The starting design was a 75-residue minibinder with two helices, modelled against 2-amino-4-hydroxy-6-hydroxymethyldihydropteridine diphosphokinase from Ammonifex, an enzyme of folate synthesis. All structures and binding effects described here came from computation rather than measurement.

Target sequence: MSIRVTAYIGLGSNLGDREENLRCAVRLLQDPGSIKMKRLAPLYRTAPLGEIDQPEFLNTVAEVATRLSPHQLAARLFQIEDELGRVRERHWGPRVVDLDLLLYDDLVLNEPDLVVPHPRLTERAFVVAPLAVLAPDMPLPGGFTASELAVALRKKQSIVQVKDVDWLG

Starting design: MRRLSRRERRRALRREIRRLRRQLVWAVIYAAWVRRDSKRDGRPPEEVRALLERNRGWYRSLLRKLRRAVRAYRR

Predicted complex (target, then binder):
Amino acid sequence: MSIRVTAYIGLGSNLGDREENLRCAVRLLQDPGSIKMKRLAPLYRTAPLGEIDQPEFLNTVAEVATRLSPHQLAARLFQIEDELGRVRERHWGPRVVDLDLLLYDDLVLNEPDLVVPHPRLTERAFVVAPLAVLAPDMPLPGGFTASELAVALRKKQSIVQVKDVDWLG
Amino acid sequence: MRRLSRRERRRALRREIRRLRRQLVWAVIYAAWVRRDSKRDGRPPEEVRALLERNRGWYRSLLRKLRRAVRAYRR
């Protein structure tokens, strides 16, 4: 049965073995009946936003093809975060990965429990830079392409590519 | 383009119209987020005006494209 909808998922980790955490998240995302990995962006190192005293993040973006609805996909992302965080401590401990639904086809939802496209998408270099590798011509608010916005954001936000597109290797 | 059948052309226009309508909704919601988040974050008023003005330009461009696509679809 063919894949129905393209979605983009942001992945981030700033606790423990960050790269391995992201590898595990990517493995859990791949479900032949519901979610197939299409492409994975390079791996980036980024400073936390604001003045929070946190370790640096490793970030990437996955392009997936899915038969799940946006609500089902978001629920699956939460489940993966919980599974990876649960192994470490009690269920109230800090999460080892953050998984965000960034875009779901050309759908726009503004619901209390699900907002797609992600509301901060265009403000975050750690989202737009990897997204621009996958979809450089994607139109974003303000009339920018993803490529153009990535250039603008990288002037103000610290972001360094640390591994190429084949980092899962 | 010159290999598209009438049925293929109409399907492409339907997809384009849907996409443009969704982008118009995104532009409206984005403006609301900019106003809300700028108040919370103390963003300079001139920066807010620049973001909103650029977004209005995008919105107007989307409307023009949508009107053109609808007219083409109905022909």

The binder's first helix ran from the target's acidic Asp106, across a nonpolar stretch including Val108, Pro117 and Pro119, to the charged Arg120 and Glu123. Its second helix lay against the target loop from Leu140 to Phe144.

## Round 1: R54H

Binder Arg54 packed on the target's Gly142 and Phe144 and hydrogen-bonded to the Gly142 backbone. With R54H, the design ranked about level with the start, which remained the current lead. Histidine lost the hydrogen bond but lay against target Gly143 and Phe144, perhaps an even trade.

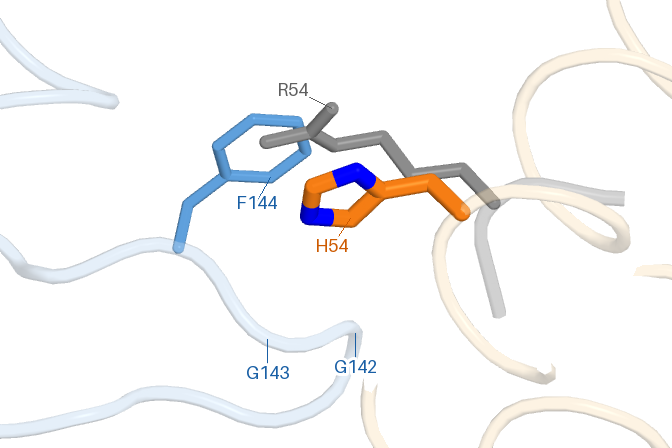
R54H beside target Gly142, Gly143 and Phe144, with the old side chain gray, the new one orange and the target's residues blue. Each close-up shows one of several predicted models, with close polar atoms joined by dashes; some don't hold up in repeat predictions, and the text doesn't count them.

## Round 2: Y30A, W33M, R40V

These edits replaced Tyr30, which rested on target Pro141, Trp33, which covered target Val115 and Pro119, and Arg40, near the like-charged target Arg120. The variant was predicted to bind far worse and was dropped. It had no reliable pose. Losing aromatic cover over the prolines was a plausible cause, though no edit was isolated.

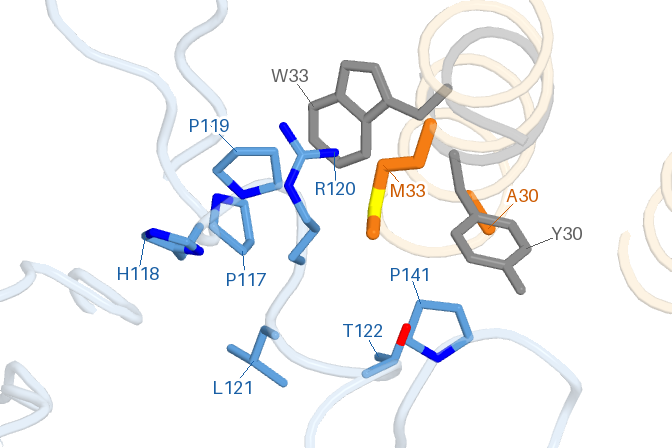
W33M and Y30A near target Pro117 to Thr122 and Pro141.

## Round 3: R19D, R54K, N55S

Binder Arg19 grazed target Asp106, Arg54 held target Gly142 and Phe144, and Asn55 brushed target Pro141 and Gly142. Changing all three ranked far lower, leaving the current lead in place. The variant could not be placed with confidence. Aspartate near the acidic Asp106 may have been repelled, but the other edits could also have been responsible.

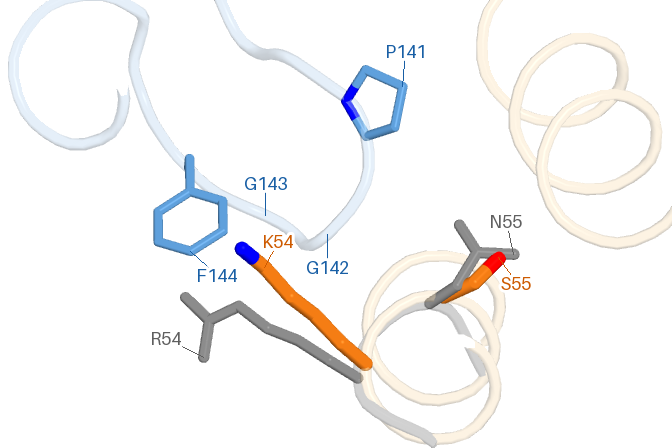
R54K and N55S, laid onto the earlier design's pose, with target Pro141 to Phe144.

## Round 4: W58V

The binder's Trp58 spread over the target loop from Leu140 to Gly143. W58V was expected to reduce affinity sharply and was not kept. No dependable pose emerged. Glycines leave backbone exposed for a broad ring to lie on, and valine was probably too small to replace it.

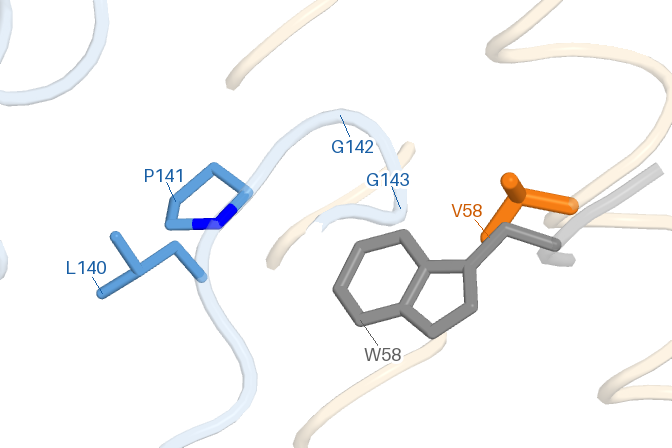
W58V with target Leu140 to Gly143.

## Round 5: I29T

Binder Ile29 packed against target Asn110. I29T made little difference to predicted binding, so the current lead stood. Threonine only skimmed target Val108 and Asn110, while binder Trp26 picked up target Leu103. The original contact apparently contributed little.

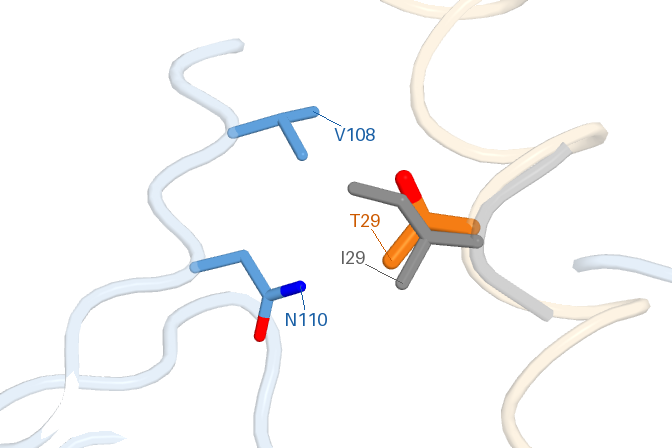
I29T with target Val108 and Asn110.

## Round 6: R22K

Binder Arg22 formed a salt bridge with target Asp106 and packed on both it and Leu107. The lysine variant underperformed in silico and was set aside. It kept the salt bridge but lost Leu107, suggesting that positive charge alone did not determine the fit.

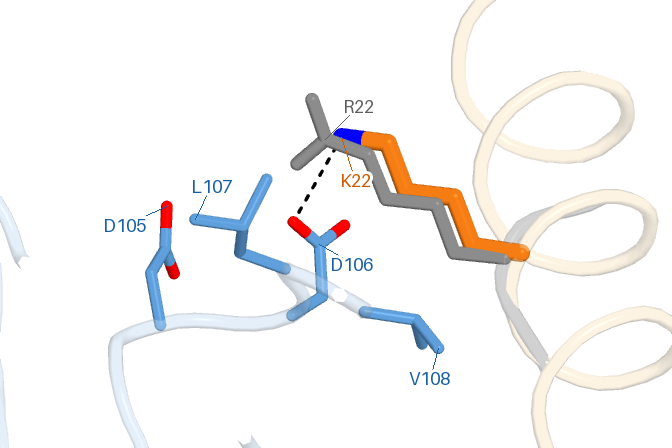
R22K with target Asp105 to Val108.

## Round 7: R19H, W33I, D37Q

In the current lead, Arg19 lightly touched target Asp106, Trp33 lay on target Val115 and Pro119, and Asp37 sat against target Arg120, near Glu123. Together the edits were predicted to diminish binding greatly and were discarded. No trustworthy pose remained to show why, although the variant gave up both a large ring and an acid beside Arg120.

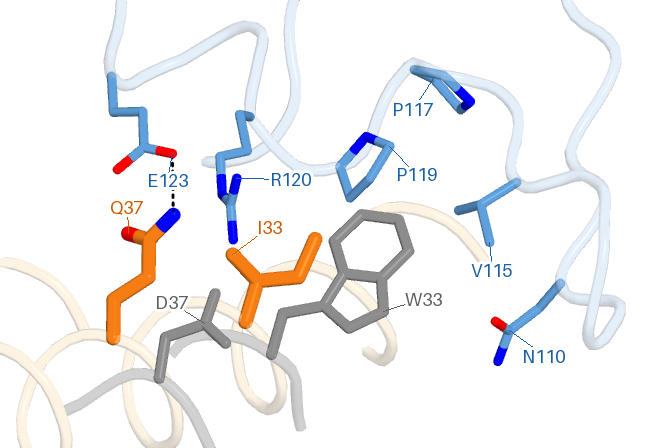
W33I and D37Q with target Asn110, Val115, Pro117, Pro119, Arg120 and Glu123.

## Round 8: R22N

Arg22, the binder residue paired with target Asp106 and packed on Leu107, became asparagine. This edit was predicted to boost binding, and the variant became the current lead. Asn22 hydrogen-bonded to both the side chain and the backbone of Asp106. A short amide able to meet both probably suited the spot better than either long, charged residue.

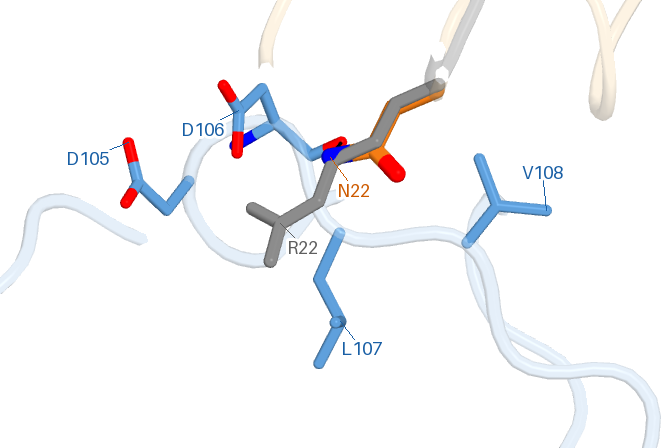
R22N with target Asp105 to Val108.

## Round 9: R18W, W33I, R40M

Binder Arg18 now formed salt bridges with target Asp105 and Asp106, while Trp33 covered target Val115 and Pro119 and Arg40 lay near target Arg120. Their replacement ranked lower and was not adopted. Trp18 packed on target Leu107, Ile33 only grazed target Pro119 and Glu123, and Met40 made no lasting contact. Binder Asn22 also lost its hydrogen bond to the Asp106 side chain, and binder Asp41 its salt bridge to Arg120. The new nonpolar contacts probably could not offset these losses.

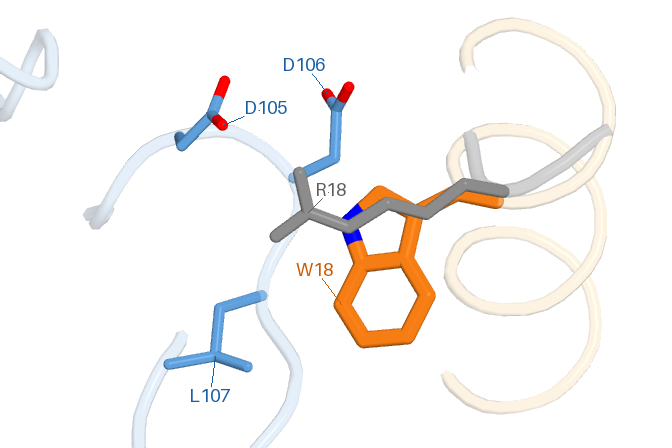
R18W with target Asp105, Asp106 and Leu107.

## Round 10: R18H, R43H, E47D

Binder Arg18 paired with target Asp105 and Asp106, Arg43 paired with target Glu123, and Glu47 brushed target Lys156. The edited design was predicted to bind worse, so the current lead held. His18 hardly reached Asp106, His43 lost steady contact, and Asp47 still brushed Lys156. Histidine is shorter than arginine and mostly uncharged, which likely cost the salt bridges.

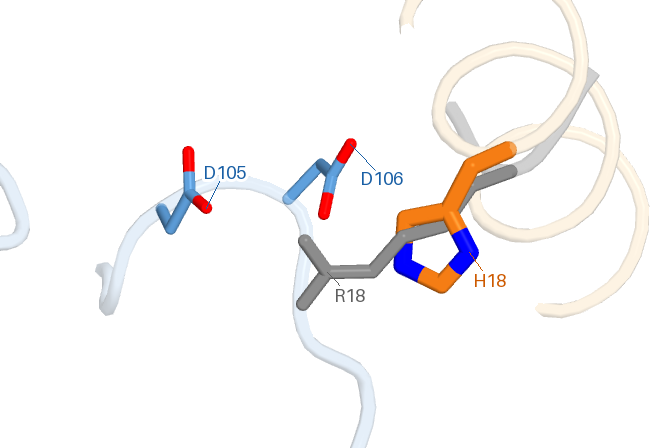
R18H with target Asp105 and Asp106.

## Round 11: R43Y

Arg43, in the loop between the binder's helices, made a salt bridge with target Glu123. R43Y was expected to reduce affinity and was left out. Tyrosine made only glancing contact with Glu123. The lost charge pair may have mattered, or the bulky ring may have suited the loop poorly.

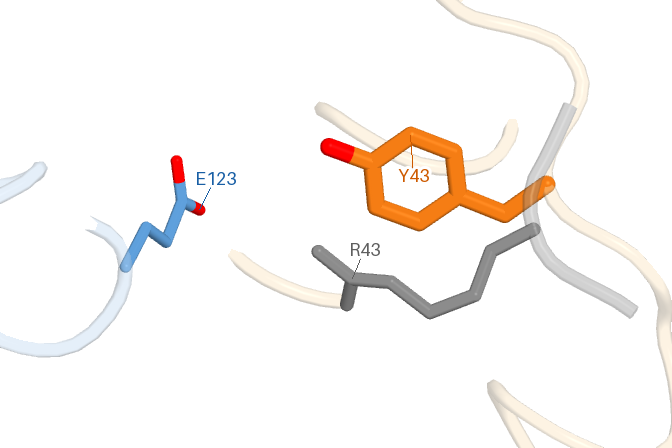
R43Y with target Glu123.

## Round 12: R54H

R54H was tried on the Asn22 design, where Arg54 packed on target Gly142 and Phe144. The ranking was essentially unchanged, and the edit was not carried forward. Histidine again shifted to Gly143 and Phe144. Elsewhere, binder Tyr30 gained target Gly142 and binder Asp41 lost its salt bridge to target Arg120, among changes that seemed to cancel.

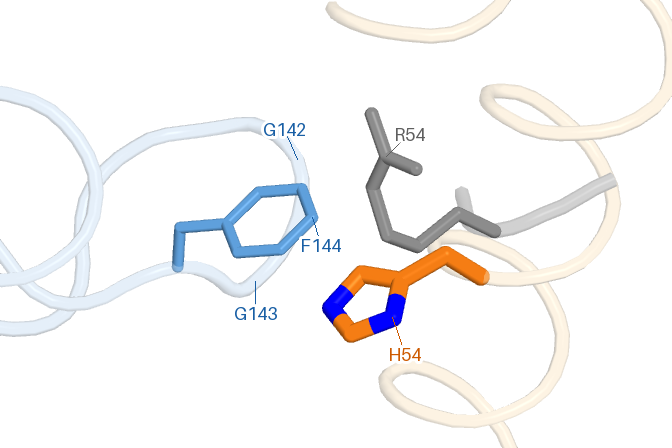
R54H with target Gly142, Gly143 and Phe144.

## Round 13: R19V, N22V, E47L

Binder Asn22 hydrogen-bonded to target Asp106, which Arg19 also grazed, and Glu47 lightly touched target Lys156. Making all three nonpolar underperformed by a wide margin in silico, and the current lead stayed. The model settled on no credible pose. Valine cannot make asparagine's side-chain hydrogen bonds, a likely factor that was not tested alone.

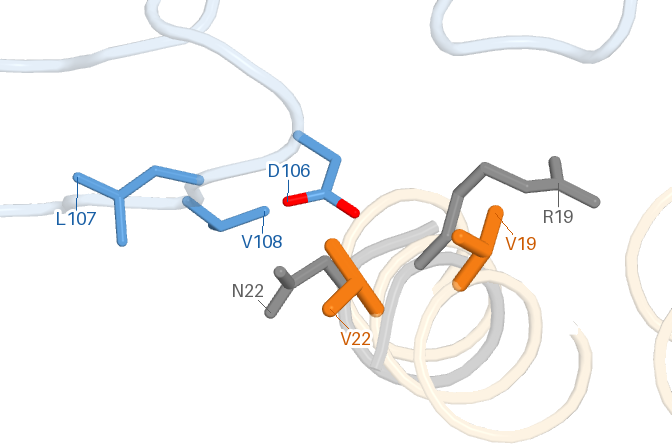
N22V and R19V with target Asp106, Leu107 and Val108.

## Round 14: Q23Y, V25M, V70I

Binder Gln23 just reached target Pro139, Val25 packed on target Val108, and Val70 had no stable target contact. The combination was expected to enhance affinity and became the current lead. Tyr23 packed on target Asp106 and Pro139, Met25 kept Val108, and Ile70 stayed off the interface. Binder Trp26 gained a hydrogen bond to the Asp106 backbone. Fuller coverage there may have outweighed lost contacts with target Asn110, Val115 and Arg120, though no single edit could be credited.

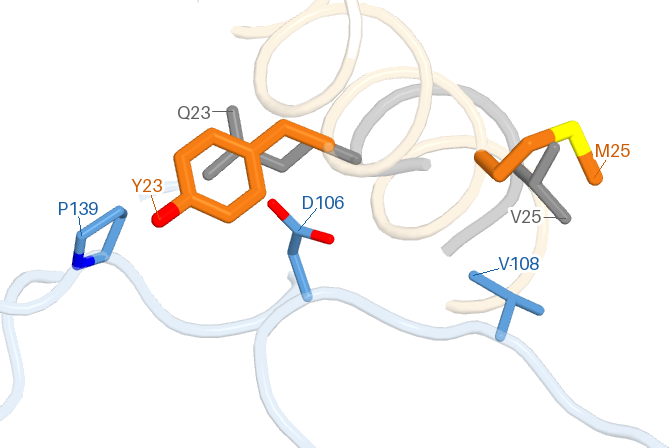
Q23Y and V25M with target Asp106, Val108 and Pro139.

## Round 15: L24M, I29L, R54H

Binder Leu24 had no regular target contact, Ile29 lay on target Val108 and Pro117, and Arg54 now touched target Phe144 and paired with Glu148. This variant outperformed the current lead in silico and replaced it. Met24 remained off the interface, Leu29 packed on target Val108 and Asn110, and His54 packed on target Gly143 and Phe144, hydrogen-bonding to the Gly143 backbone. Binder Asp41 regained its salt bridge to target Arg120. Since R54H alone had been neutral, the gain probably depended on the accompanying or earlier edits.

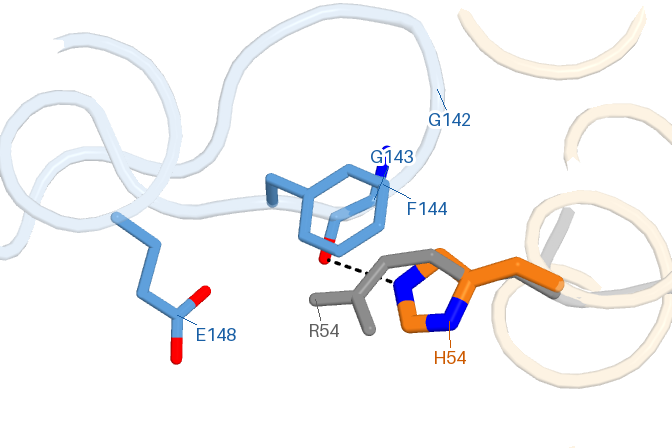
R54H with target Gly142, Gly143, Phe144 and Glu148.

## Round 16: R3G, R19K, R43I

Binder Arg3 made no persistent target contact, Arg19 skimmed target Asp106, and Arg43 paired with target Glu123. Predicted binding stayed about the same, and the edits were not kept. Lys19 packed on Asp106, while Gly3 and Ile43 had no steady partner. Either the Glu123 salt bridge was dispensable here or another edit compensated.

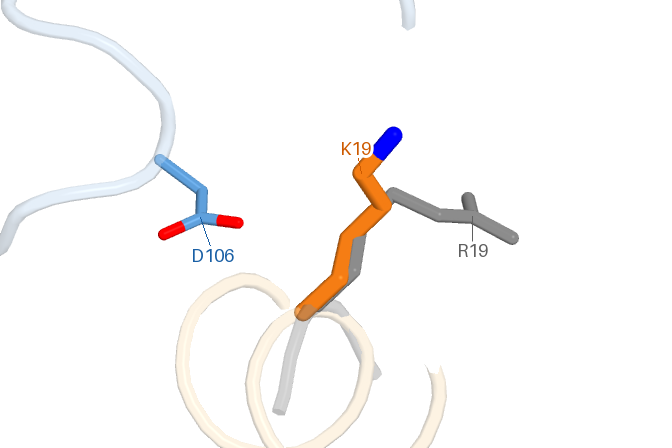
R19K with target Asp106.

## The final design and what the target favors

The round 15 design was the best overall and ranked far higher than the start, with a confidently predicted interface. It carried R22N, Q23Y, L24M, V25M, I29L, R54H and V70I.

Final design: MRRLSRRERRRALRREIRRLRNYMMWAVLYAAWVRRDSKRDGRPPEEVRALLEHNRGWYRSLLRKLRRAIRAYRR

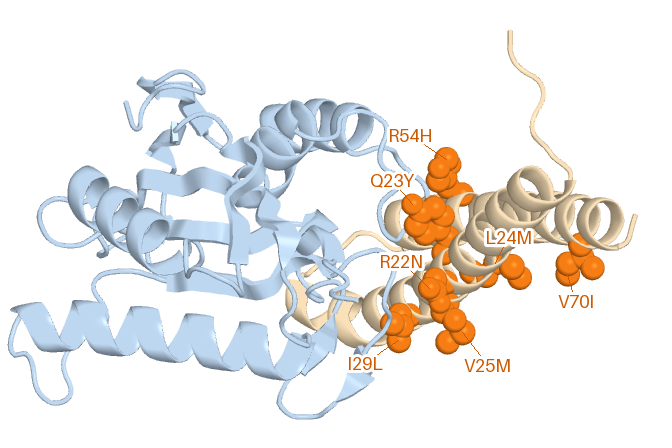
The final complex, with the target pale blue, the binder pale orange and the side chains that differ from the start as orange spheres.

The predictions favored a binder that met the target's Asp106 with a short hydrogen-bonding amide at position 22, alongside Arg18 reaching Asp105 and Asp106. They also favored broad aromatic rings over the target's prolines and glycines. Binder Trp58 had the clearest support, while Tyr23, Trp26, Tyr30 and Trp33 covered the surface around target Pro117, Pro119, Pro139 and Pro141 without being tested singly.

Medium-sized nonpolar residues at binder positions 25 and 29 suited target Val108, although 29 tolerated threonine and 54 took either arginine or histidine. At the charged end, binder Asp37 and Asp41 paired with target Arg120, and binder Arg43 with target Glu123, a pairing with mixed support. The predictions argued against shrinking Trp58, lysine at 22 and tyrosine at 43. Less directly, from combined edits, they discouraged removing the rings at 30 and 33 or stripping the polar side chains that faced Asp106.